The starting design is an antibody Fv modelled against the Ig-like V-type domain of mouse TREM-1 (triggering receptor expressed on myeloid cells 1). All structures and binding outcomes here are computed, not measured.

Target: AIVLEEERYDLVEGQTLTVKCPFNIMKYANSQKAWQRLPDGKEPLTLVVTQRPFTRPSEVHMGKFTLKHDPSEAMLQVQMTDLQVTDSGLYRCVIYHPPNDPVV

Starting design: VH: QVQLVQSGAEVKKPGASVKVSCKASGYISILTYFHWVRQAPGQGLEWMGRIHYYYIHPKYAPRLQDRVTMTRDTSTSTVYMELSSLRSEDTAVYYCAREDEGFVESEGESEYWGQGTTVTVSS VL: DVVMTQSPLSLPVTLGQPASISCKSSQSLVNFFGDNKLNWFQQRPGQSPRRLIYKNSVRDSGVPDRFSGSGSGTDFTLKISRVEAEDVGVYYCMQHVRSRGTFGQGTRLEIK

Here is the predicted structure of the unmutated complex.
Amino acid sequence: AIVLEEERYDLVEGQTLTVKCPFNIMKYANSQKAWQRLPDGKEPLTLVVTQRPFTRPSEVHMGKFTLKHDPSEAMLQVQMTDLQVTDSGLYRCVIYHPPNDPVV
Amino acid sequence: QVQLVQSGAEVKKPGASVKVSCKASGYISILTYFHWVRQAPGQGLEWMGRIHYYYIHPKYAPRLQDRVTMTRDTSTSTVYMELSSLRSEDTAVYYCAREDEGFVESEGESEYWGQGTTVTVSS
Amino acid sequence: DVVMTQSPLSLPVTLGQPASISCKSSQSLVNFFGDNKLNWFQQRPGQSPRRLIYKNSVRDSGVPDRFSGSGSGTDFTLKISRVEAEDVGVYYCMQHVRSRGTFGQGTRLEIK
């Protein structure tokens, strides 16, 4: 899928970033969702993914990342805690498997 | 300048249907929801339902779900509310409301209301 | 179904004095993401409603800071620190914790 717009945010070190990603539940109710970093000129880096079963609410913690998935609201919420300058970069929400049709 | 312009007043007989439109101006993001709220004369507000502008995903008030349908047309930036099997107690002003969420929590949210559409159901 | 109960239903207030409106829900309004899904609305005579507060405590853009929301879970309060003549109208709380909304009965604020 294609990301048509980027959103830029300037943040202070130590802050927490909370991002909302809606998805099409009619198509992707039973799909795994992921939060990724897109390094310049490299393959996407998958940081955290939803857990099975994908049709039920879930919360996954992976390092400084928390991924909350609420299918009843067709919404993902990603939290990145304790932001550092080294966290600067491009990130996205995606449908991990199956086809490449990212939510954002 | 988001503006919501609703269709004009309607007079209907019991048993008929009414379809009210709400045309939005400006950019509509993937985090935009439309709600319909009605207010009978001298009464409080009653939430009827909402849709996600792009994905639809309707949620309706349980007491109305058998009679209400909400749709949209992205080519004209218009949302619709249709209420069937009208009764005299459906006489009310019908409002559309637009809710814009931010992608990042700190951006906050915005809300906009249409001018209202008077629907009168009389025999 | 979530029931929203407002009190008082009628609130006469002297100009410049504080006002307080209570809203109680039959269920917790905290969603999966931890937000209190409670909004406060104002409807001035002859006008469309206007949202004042969302997520219990966040003021909408353009809403004067004399309006504030507090509480959590099932008990919520809208406060106006100094009532002005333009504040006359009906105030509603509304929950949407599972994307289905419910309004309270409304509180009519009037100047004595």
């Amino acid at each position: 899928a294609i990301v048509l717009e980027e959103e830029r945010y300037d943040l202070v070190e130590g802050q927490t970033l909370t991002v909302k990603c809606p998805f099409n539940i009619m198509k992707y109710a039973n799909s795994q969702k992921a939060w990724q970093r897109l390094p310049d000129g490299k393959e996407p880096l998958t940081l955290v993914v939803t857990q099975r079963p994908f049709t039920r609410p879930s919360e996954v913690h992976m390092g400084k990342f928390t991924l909350k998935h609420d299918p009843s609201e067709a919404m993902l919420q990603v939290q990145m805690t304790d932001l550092q300058v080294t966290d600067s970069g491009l990130y996205r929400c995606v449908i991990y498997h199956p086809p490449n049709d990212p939510v954002v | 300048q988001v503006q919501l312009v609703q269709s004009g007043a309607e007079v209907k007989k019991p048993g008929a249907s009414v379809k009210v439109s709400c045309k939005a101006s400006g950019y509509i993001s993937i985090l935009t929801y439309f709600h319909w709220v009605r207010q009978a004369p001298g009464q409080g507000l009653e939430w009827m339902g909402r849709i996600h502008y792009y994905y639809i995903h309707p949620k309706y008030a349980p007491r109305l779900q058998d009679r209400v349908t909400m749709t949209r047309d992205t080519s004209t930036s218009t949302v619709y509310m249709e209420l069937s099997s009208l009764r005299s107690e459906d006489t009310a002003v019908y409002y559309c409301a637009r809710e814009d969420e931010g992608f990042v929590e700190s951006e906050g949210e915005s809300e906009y209301w249409g001018q209202g559409t008077t629907v009168t159901v009389s025999s | 179904d979530v029931v929203m109960t407002q009190s008082p239903l009628s609130l006469p207030v002297t100009l410049g004095q504080p006002a307080s409106i209570s809203c109680k829900s039959s269920q917790s309004l905290v969603n999966f993401f931890g937000d209190n899904k409670l909004n406060w609305f104002q409807q001035r005579p002859g006008q469309s409603p206007r949202r004042l507060i969302y997520k219990n405590s966040v003021r909408d853009s353009g809403v004067p800071d004399r309006f504030s929301g507090s509480g959590s879970g099932t008990d919520f309060t809208l406060k106006i620190s100094r009532v002005e003549a333009e504040d006359v109208g009906v105030y509603y709380c509304m929950q949407h914790v599972r994307s289905r909304g419910t309004f309270g009965q409304g509180t009519r604020l009037e100047i004595k």

Numbering runs sequentially along each chain, not by an antibody scheme. Binder residues are marked heavy or light; all others are the target's.

Heavy CDR3 pairs its backbone with the target strand at Thr18 and Lys20, while heavy CDR1 and CDR2 cover Pro22 to Ile25. Light Phe32 and Phe33 rest against a patch around Lys68 and Asp70. Each mutant is made from, and compared with, the template: the best design so far.

## Mutant 1

Heavy Tyr27 grazes Glu5, heavy Glu105 pairs with Thr18, and light Phe32 and Phe33 cover the Lys68 patch. What do heavy Y27K and E105R do together with light F32V and F33Y?

Result: The predicted effect is negative. Heavy Lys27 gains a salt bridge to Glu5 and light Tyr33 a hydrogen bond to Asp70, but light Val32 hardly reaches the patch. Lost aromatic packing may outweigh the polar gains.

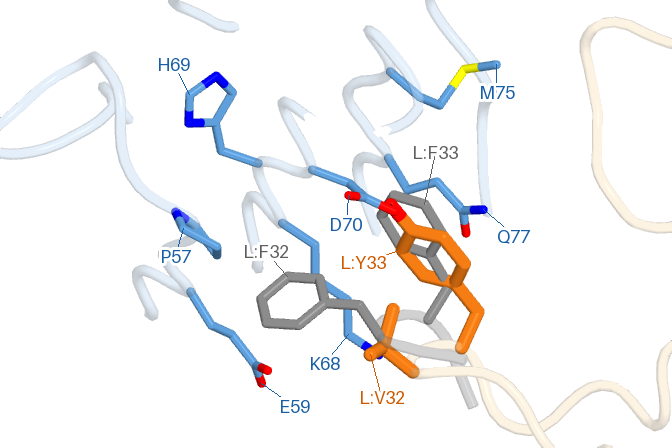
Light F33Y and F32V near Pro57, Lys68 and Asp70, with old side chains gray, new ones orange and target residues blue. Each close-up shows one of several predicted models, with close polar atoms joined by dashes; the text goes by what most predictions agree on, which may be fewer bonds.

## Mutant 2

Heavy His52 brushes Pro22, heavy Phe103 pairs with the Lys20 backbone, light Lys55 sits near Lys20's like charge, and light Ser99 hydrogen-bonds to Glu73. How do heavy H52V and F103L fare with light K55F and S99R?

Result: This mutant is predicted to bind worse. The backbone pairing survives, the repulsion disappears and Glu73 gains salt bridges, so the contacts do not explain the decline.

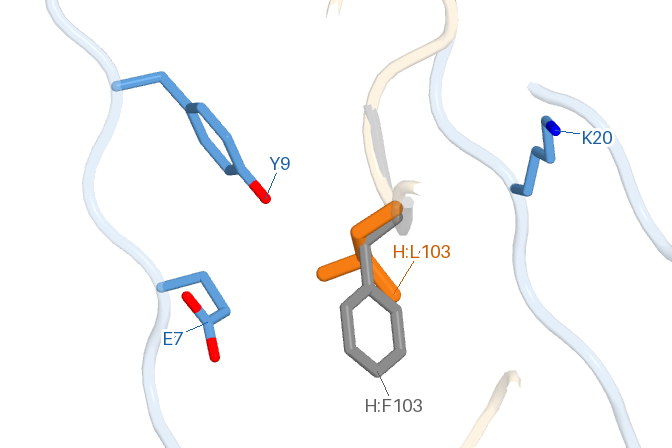
Heavy F103L beside Glu7, Tyr9 and Lys20.

## Mutant 3

Heavy Glu105 lies against Thr18 and shares a backbone hydrogen bond with it. Does heavy E105V matter?

Result: The edit is predicted to be tolerated, and the template stays. Valine keeps both contacts and also meets Lys20. Backbone pairing, which either residue can supply, probably counts most here.

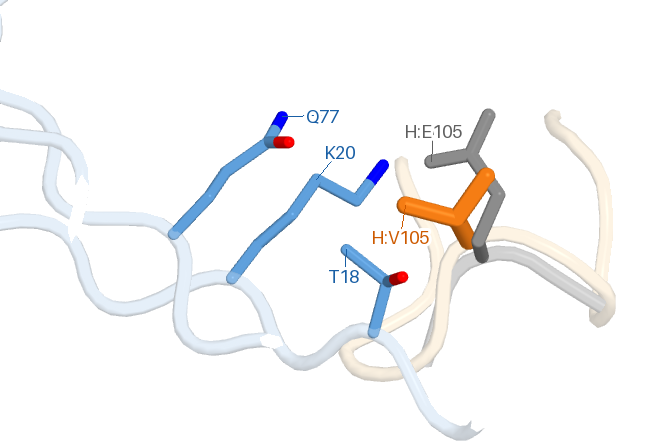
Heavy E105V beside Thr18 and Lys20.

## Mutant 4

Light Asp35 has no lasting contact with the target. What comes of lengthening it with light D35E?

Result: The predicted effect is neutral, and the edit is not kept. Light Glu35 forms a salt bridge with Lys20 as heavy Glu101 and Glu109 lose theirs. The lysine seems simply to trade partners.

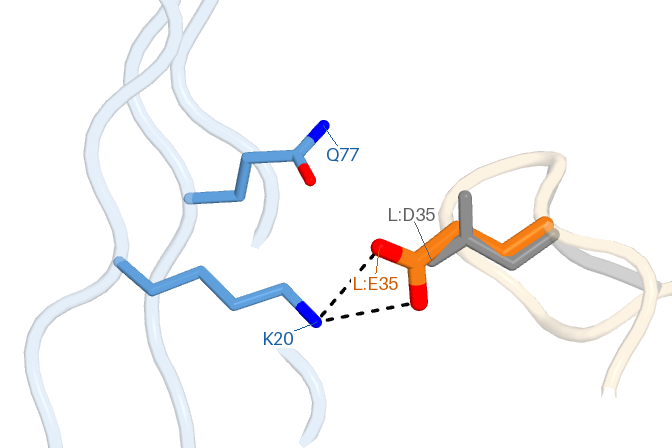
Light D35E near Lys20 and Gln77.

## Mutant 5

Heavy Leu31 contacts Pro22 and Met75, heavy Val104 and Glu107 meet Tyr9, and light Phe33 covers the Lys68 patch. What follows from heavy L31F, V104L and E107M plus light F33Q?

Result: The combination is predicted to be severely damaging. The antibody can no longer be placed reliably on the target, so there are no contacts to interpret and no single edit to blame.

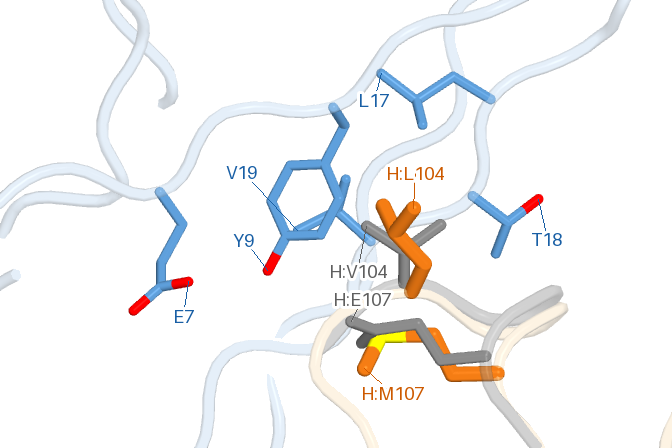
Heavy V104L and E107M, shown with Tyr9, Leu17 and Val19.

## Mutant 6

Heavy Ile30 rests against Pro22. Does moving its branch point with heavy I30L make a difference?

Result: Predicted binding is about the same, and the template stands. Leucine only skims Pro22, suggesting that close packing from this position is dispensable.

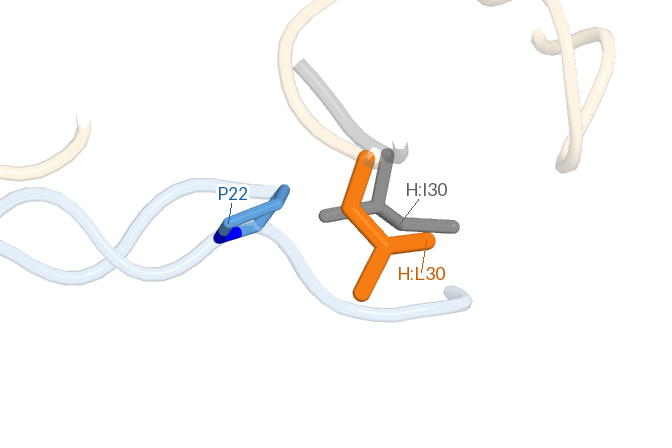
Heavy I30L beside Pro22.

## Mutant 7

Heavy Ile30 and Leu31 touch Pro22, heavy His57 contacts Asn24 and bonds to the Ile25 backbone, and light Arg98 grazes Glu73. What happens with heavy I30S, L31H and H57N plus light R98K?

Result: The mutant is predicted to bind better and becomes the template. Heavy His31 keeps the Pro22 contact and adds a hydrogen bond to the Lys20 backbone, while heavy Asn57 bonds to the backbones of both Phe23 and Ile25. Heavy Ser30 and light Lys98 make only faint contact. Satisfying exposed backbone groups plausibly helps, though no edit can be credited alone.

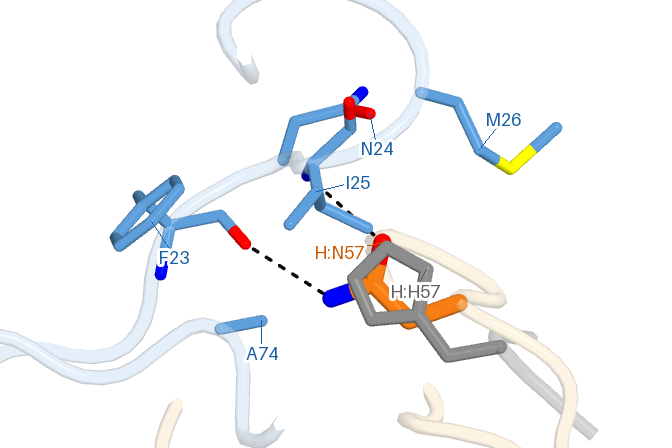
Heavy H57N beside Phe23, Asn24 and Ile25.

## Mutant 8

Light Phe33 spreads across Lys68, Asp70, Met75 and Gln77. How does the smaller, polar side chain of light F33N suit this patch?

Result: The edit is predicted to be damaging. Asparagine hydrogen-bonds to Lys68 and Gln77, but the ring's packing is gone, and light Phe32 loses Pro57 and Ser58. Even polar residues offer carbon surface, and covering it seems worth more here than the new bonds.

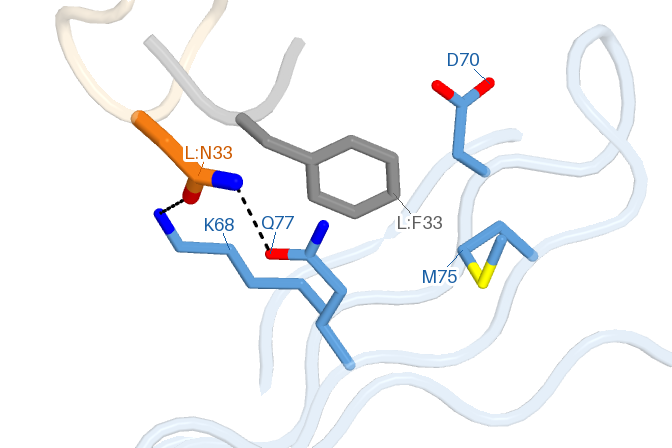
Light F33N among Lys68, Asp70, Met75 and Gln77.

## Mutant 9

Heavy Pro58 makes only glancing contact with Met26. What does heavy P58L do?

Result: The predicted effect is strongly negative. Leucine finds no steady partner, and heavy Asn57 loses its hold on Ile25, whose backbone pairs with heavy Ile56 instead. Proline restricts backbone shape, so it probably positions its neighbours.

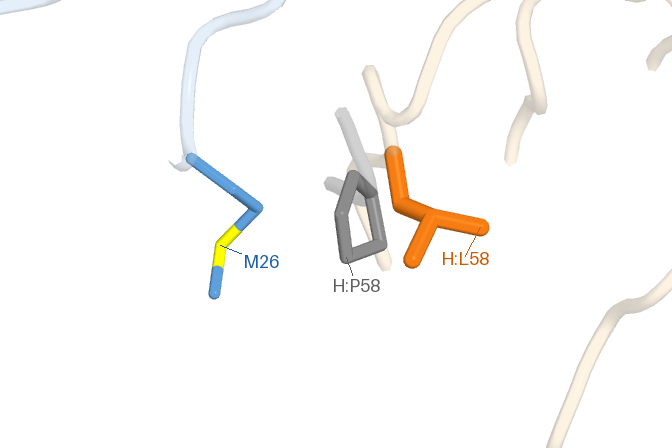
Heavy P58L near Met26.

## Mutant 10

Heavy His31 and Asn57 bond to the target backbone, light Val97 brushes Glu73, and light Ser99 hydrogen-bonds to it. What is the effect of heavy H31M and N57Y with light V97L and S99G?

Result: This design is predicted to bind worse. Heavy Met31 lies against Lys20, Pro22 and Met75, and heavy Tyr57 against Ile25, Met26 and Ala74, but neither keeps the backbone bonds. Both light positions lose Glu73. The added packing may not repay the lost hydrogen bonds.

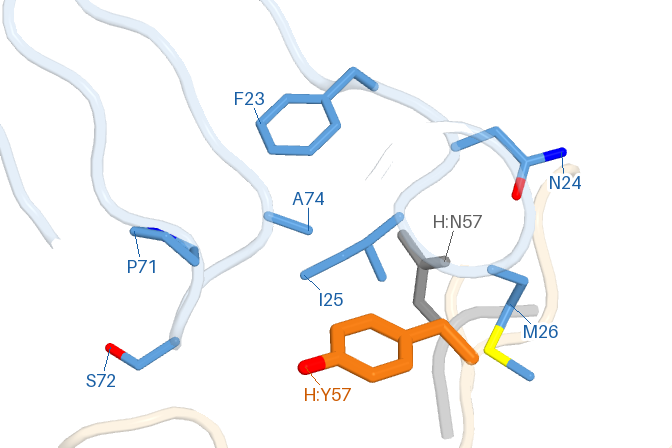
Heavy N57Y near Ile25, Met26 and Ala74.

## Mutant 11

Heavy Ser30 and His52 skim Pro22, heavy Glu105 pairs with Thr18, and light Asn56 has no stable contact. Where do heavy S30P, H52Q and E105V plus light N56A lead?

Result: Together their predicted effect is negative. Contacts change little and offer no clear cause. Heavy E105V is tolerated alone in the earlier template, which hints at the other edits or their combination.

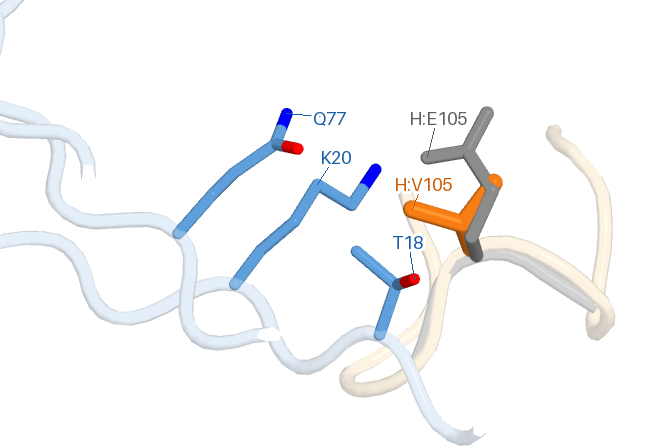
Heavy E105V with Thr18, Lys20 and Gln77.

## Mutant 12

Heavy Asn57 bonds to the backbones of Phe23 and Ile25. What does heavy N57Y do by itself?

Result: Alone, it is predicted to be damaging. Tyrosine touches Ile25 and Ala74 and bonds to the Ser72 backbone, but gives up both original bonds. A compact amide, able to donate and accept hydrogen bonds, likely fits this target loop better.

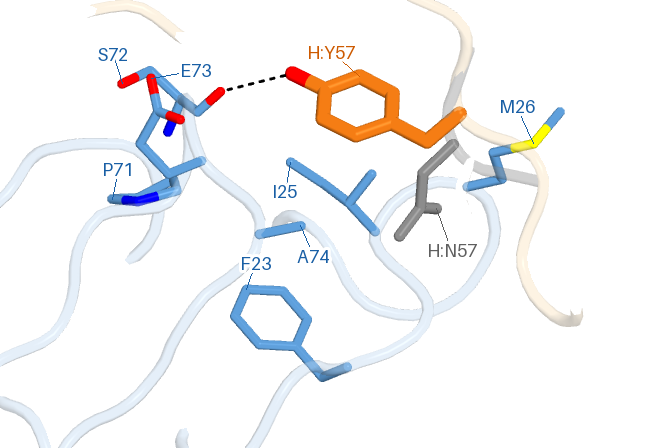
Heavy N57Y among Phe23, Ile25, Ser72 and Ala74.

## Mutant 13

Light Lys98 only just reaches Glu73. Does light K98H shift the balance?

Result: The swap is predicted to be tolerated but is not carried forward. Histidine's contact is equally faint, so this position probably contributes little.

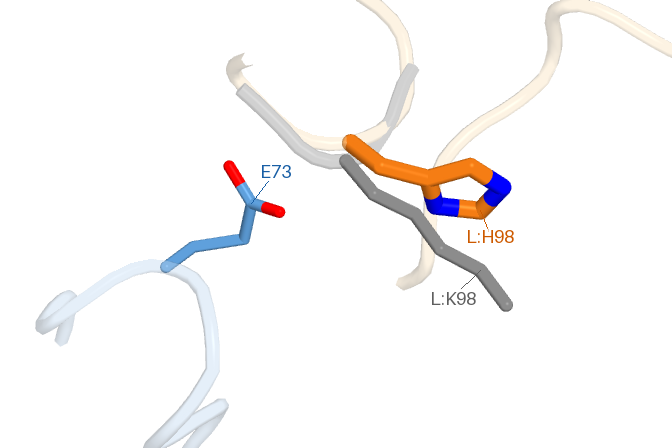
Light K98H near Glu73.

## Mutant 14

Heavy His31 bonds to Lys20, heavy Glu105 to Thr18 and heavy Glu107 to Tyr9, while light Phe32 covers the Lys68 patch. How does the design respond to heavy H31D, E105W and E107I with light F32Y?

Result: It is predicted to bind far worse, and no trustworthy bound arrangement emerges. Altering several contact regions at once may be too disruptive, but the cause cannot be isolated.

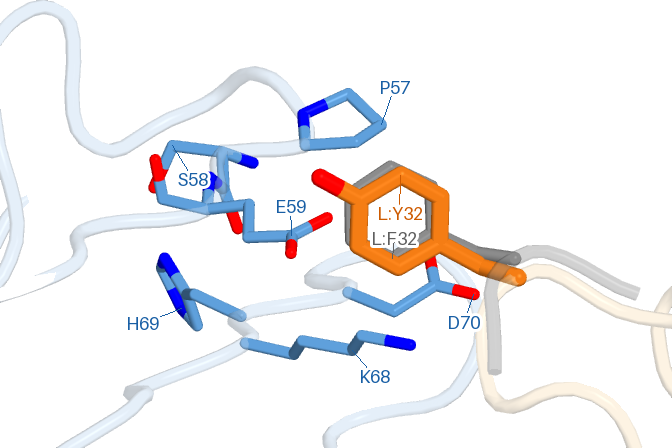
Light F32Y, shown with Pro57, Ser58, Lys68 and Asp70.

## Mutant 15

Heavy Phe103 leans on Glu7 and pairs with the Lys20 backbone. What does a positive charge from heavy F103R bring?

Result: The edit is predicted to be advantageous and enters the template. Arginine keeps the backbone bond but drops the Glu7 packing, and heavy His52 settles against Pro22. Longer-range attraction to Glu5 and Glu7 is possible, but no salt bridge appears, so the reason is uncertain.

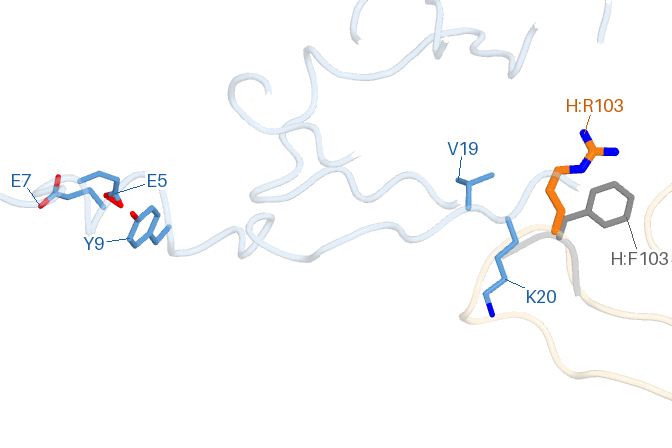
Heavy F103R near Glu5, Glu7 and Lys20.

## Mutant 16

Heavy His52 now sits against Pro22. What changes with heavy H52N?

Result: Predicted binding is essentially unchanged, so the template is retained. Asparagine only grazes Pro22, suggesting that this contact is minor.

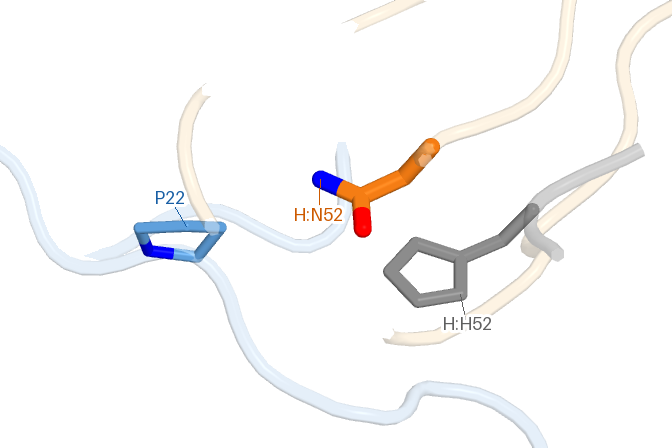
Heavy H52N beside Pro22.

## What the target wants

The best design is mutant 15, carrying heavy I30S, L31H, H57N and F103R with light R98K. It is predicted to bind far better than the starting design, with moderate confidence in the modelled interface.

Final design: VH: QVQLVQSGAEVKKPGASVKVSCKASGYISSHTYFHWVRQAPGQGLEWMGRIHYYYINPKYAPRLQDRVTMTRDTSTSTVYMELSSLRSEDTAVYYCAREDEGRVESEGESEYWGQGTTVTVSS VL: DVVMTQSPLSLPVTLGQPASISCKSSQSLVNFFGDNKLNWFQQRPGQSPRRLIYKNSVRDSGVPDRFSGSGSGTDFTLKISRVEAEDVGVYYCMQHVKSRGTFGQGTRLEIK

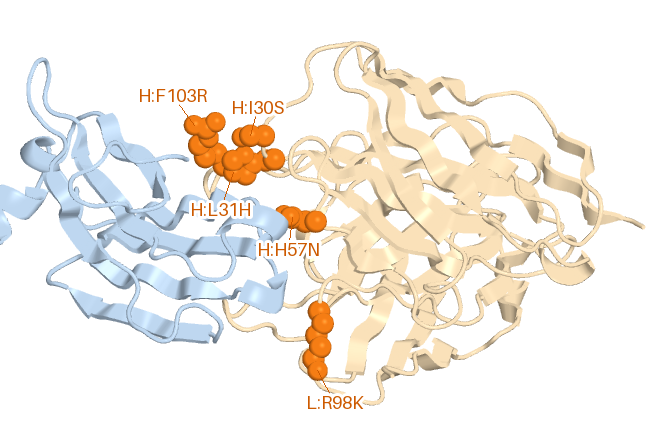
The final complex, with the target pale blue, the binder pale orange and side chains that differ from the start as orange spheres.

The predictions favor a binder that hydrogen-bonds to the target backbone between Thr18 and Ile25. Heavy positions 103 and 105 do this through their own backbones, with arginine preferred to phenylalanine at the first and glutamate or valine accepted at the second. Heavy His31 and Asn57 use polar side chains, although their benefit appears within a group of edits. Heavy Pro58 seems to brace the adjoining loop.

They also favor broad aromatic packing from light Phe32 and Phe33 around Lys68 and Asp70, with the clearest evidence for light Phe33. Heavy Tyr55 and Val104 add packing, though neither is tested alone.

The changes to avoid, by these predictions, are shrinking the light-chain rings, putting a bulky tyrosine at heavy position 57, and replacing heavy Pro58. A new salt bridge or hydrogen bond should always be weighed against the contacts it displaces.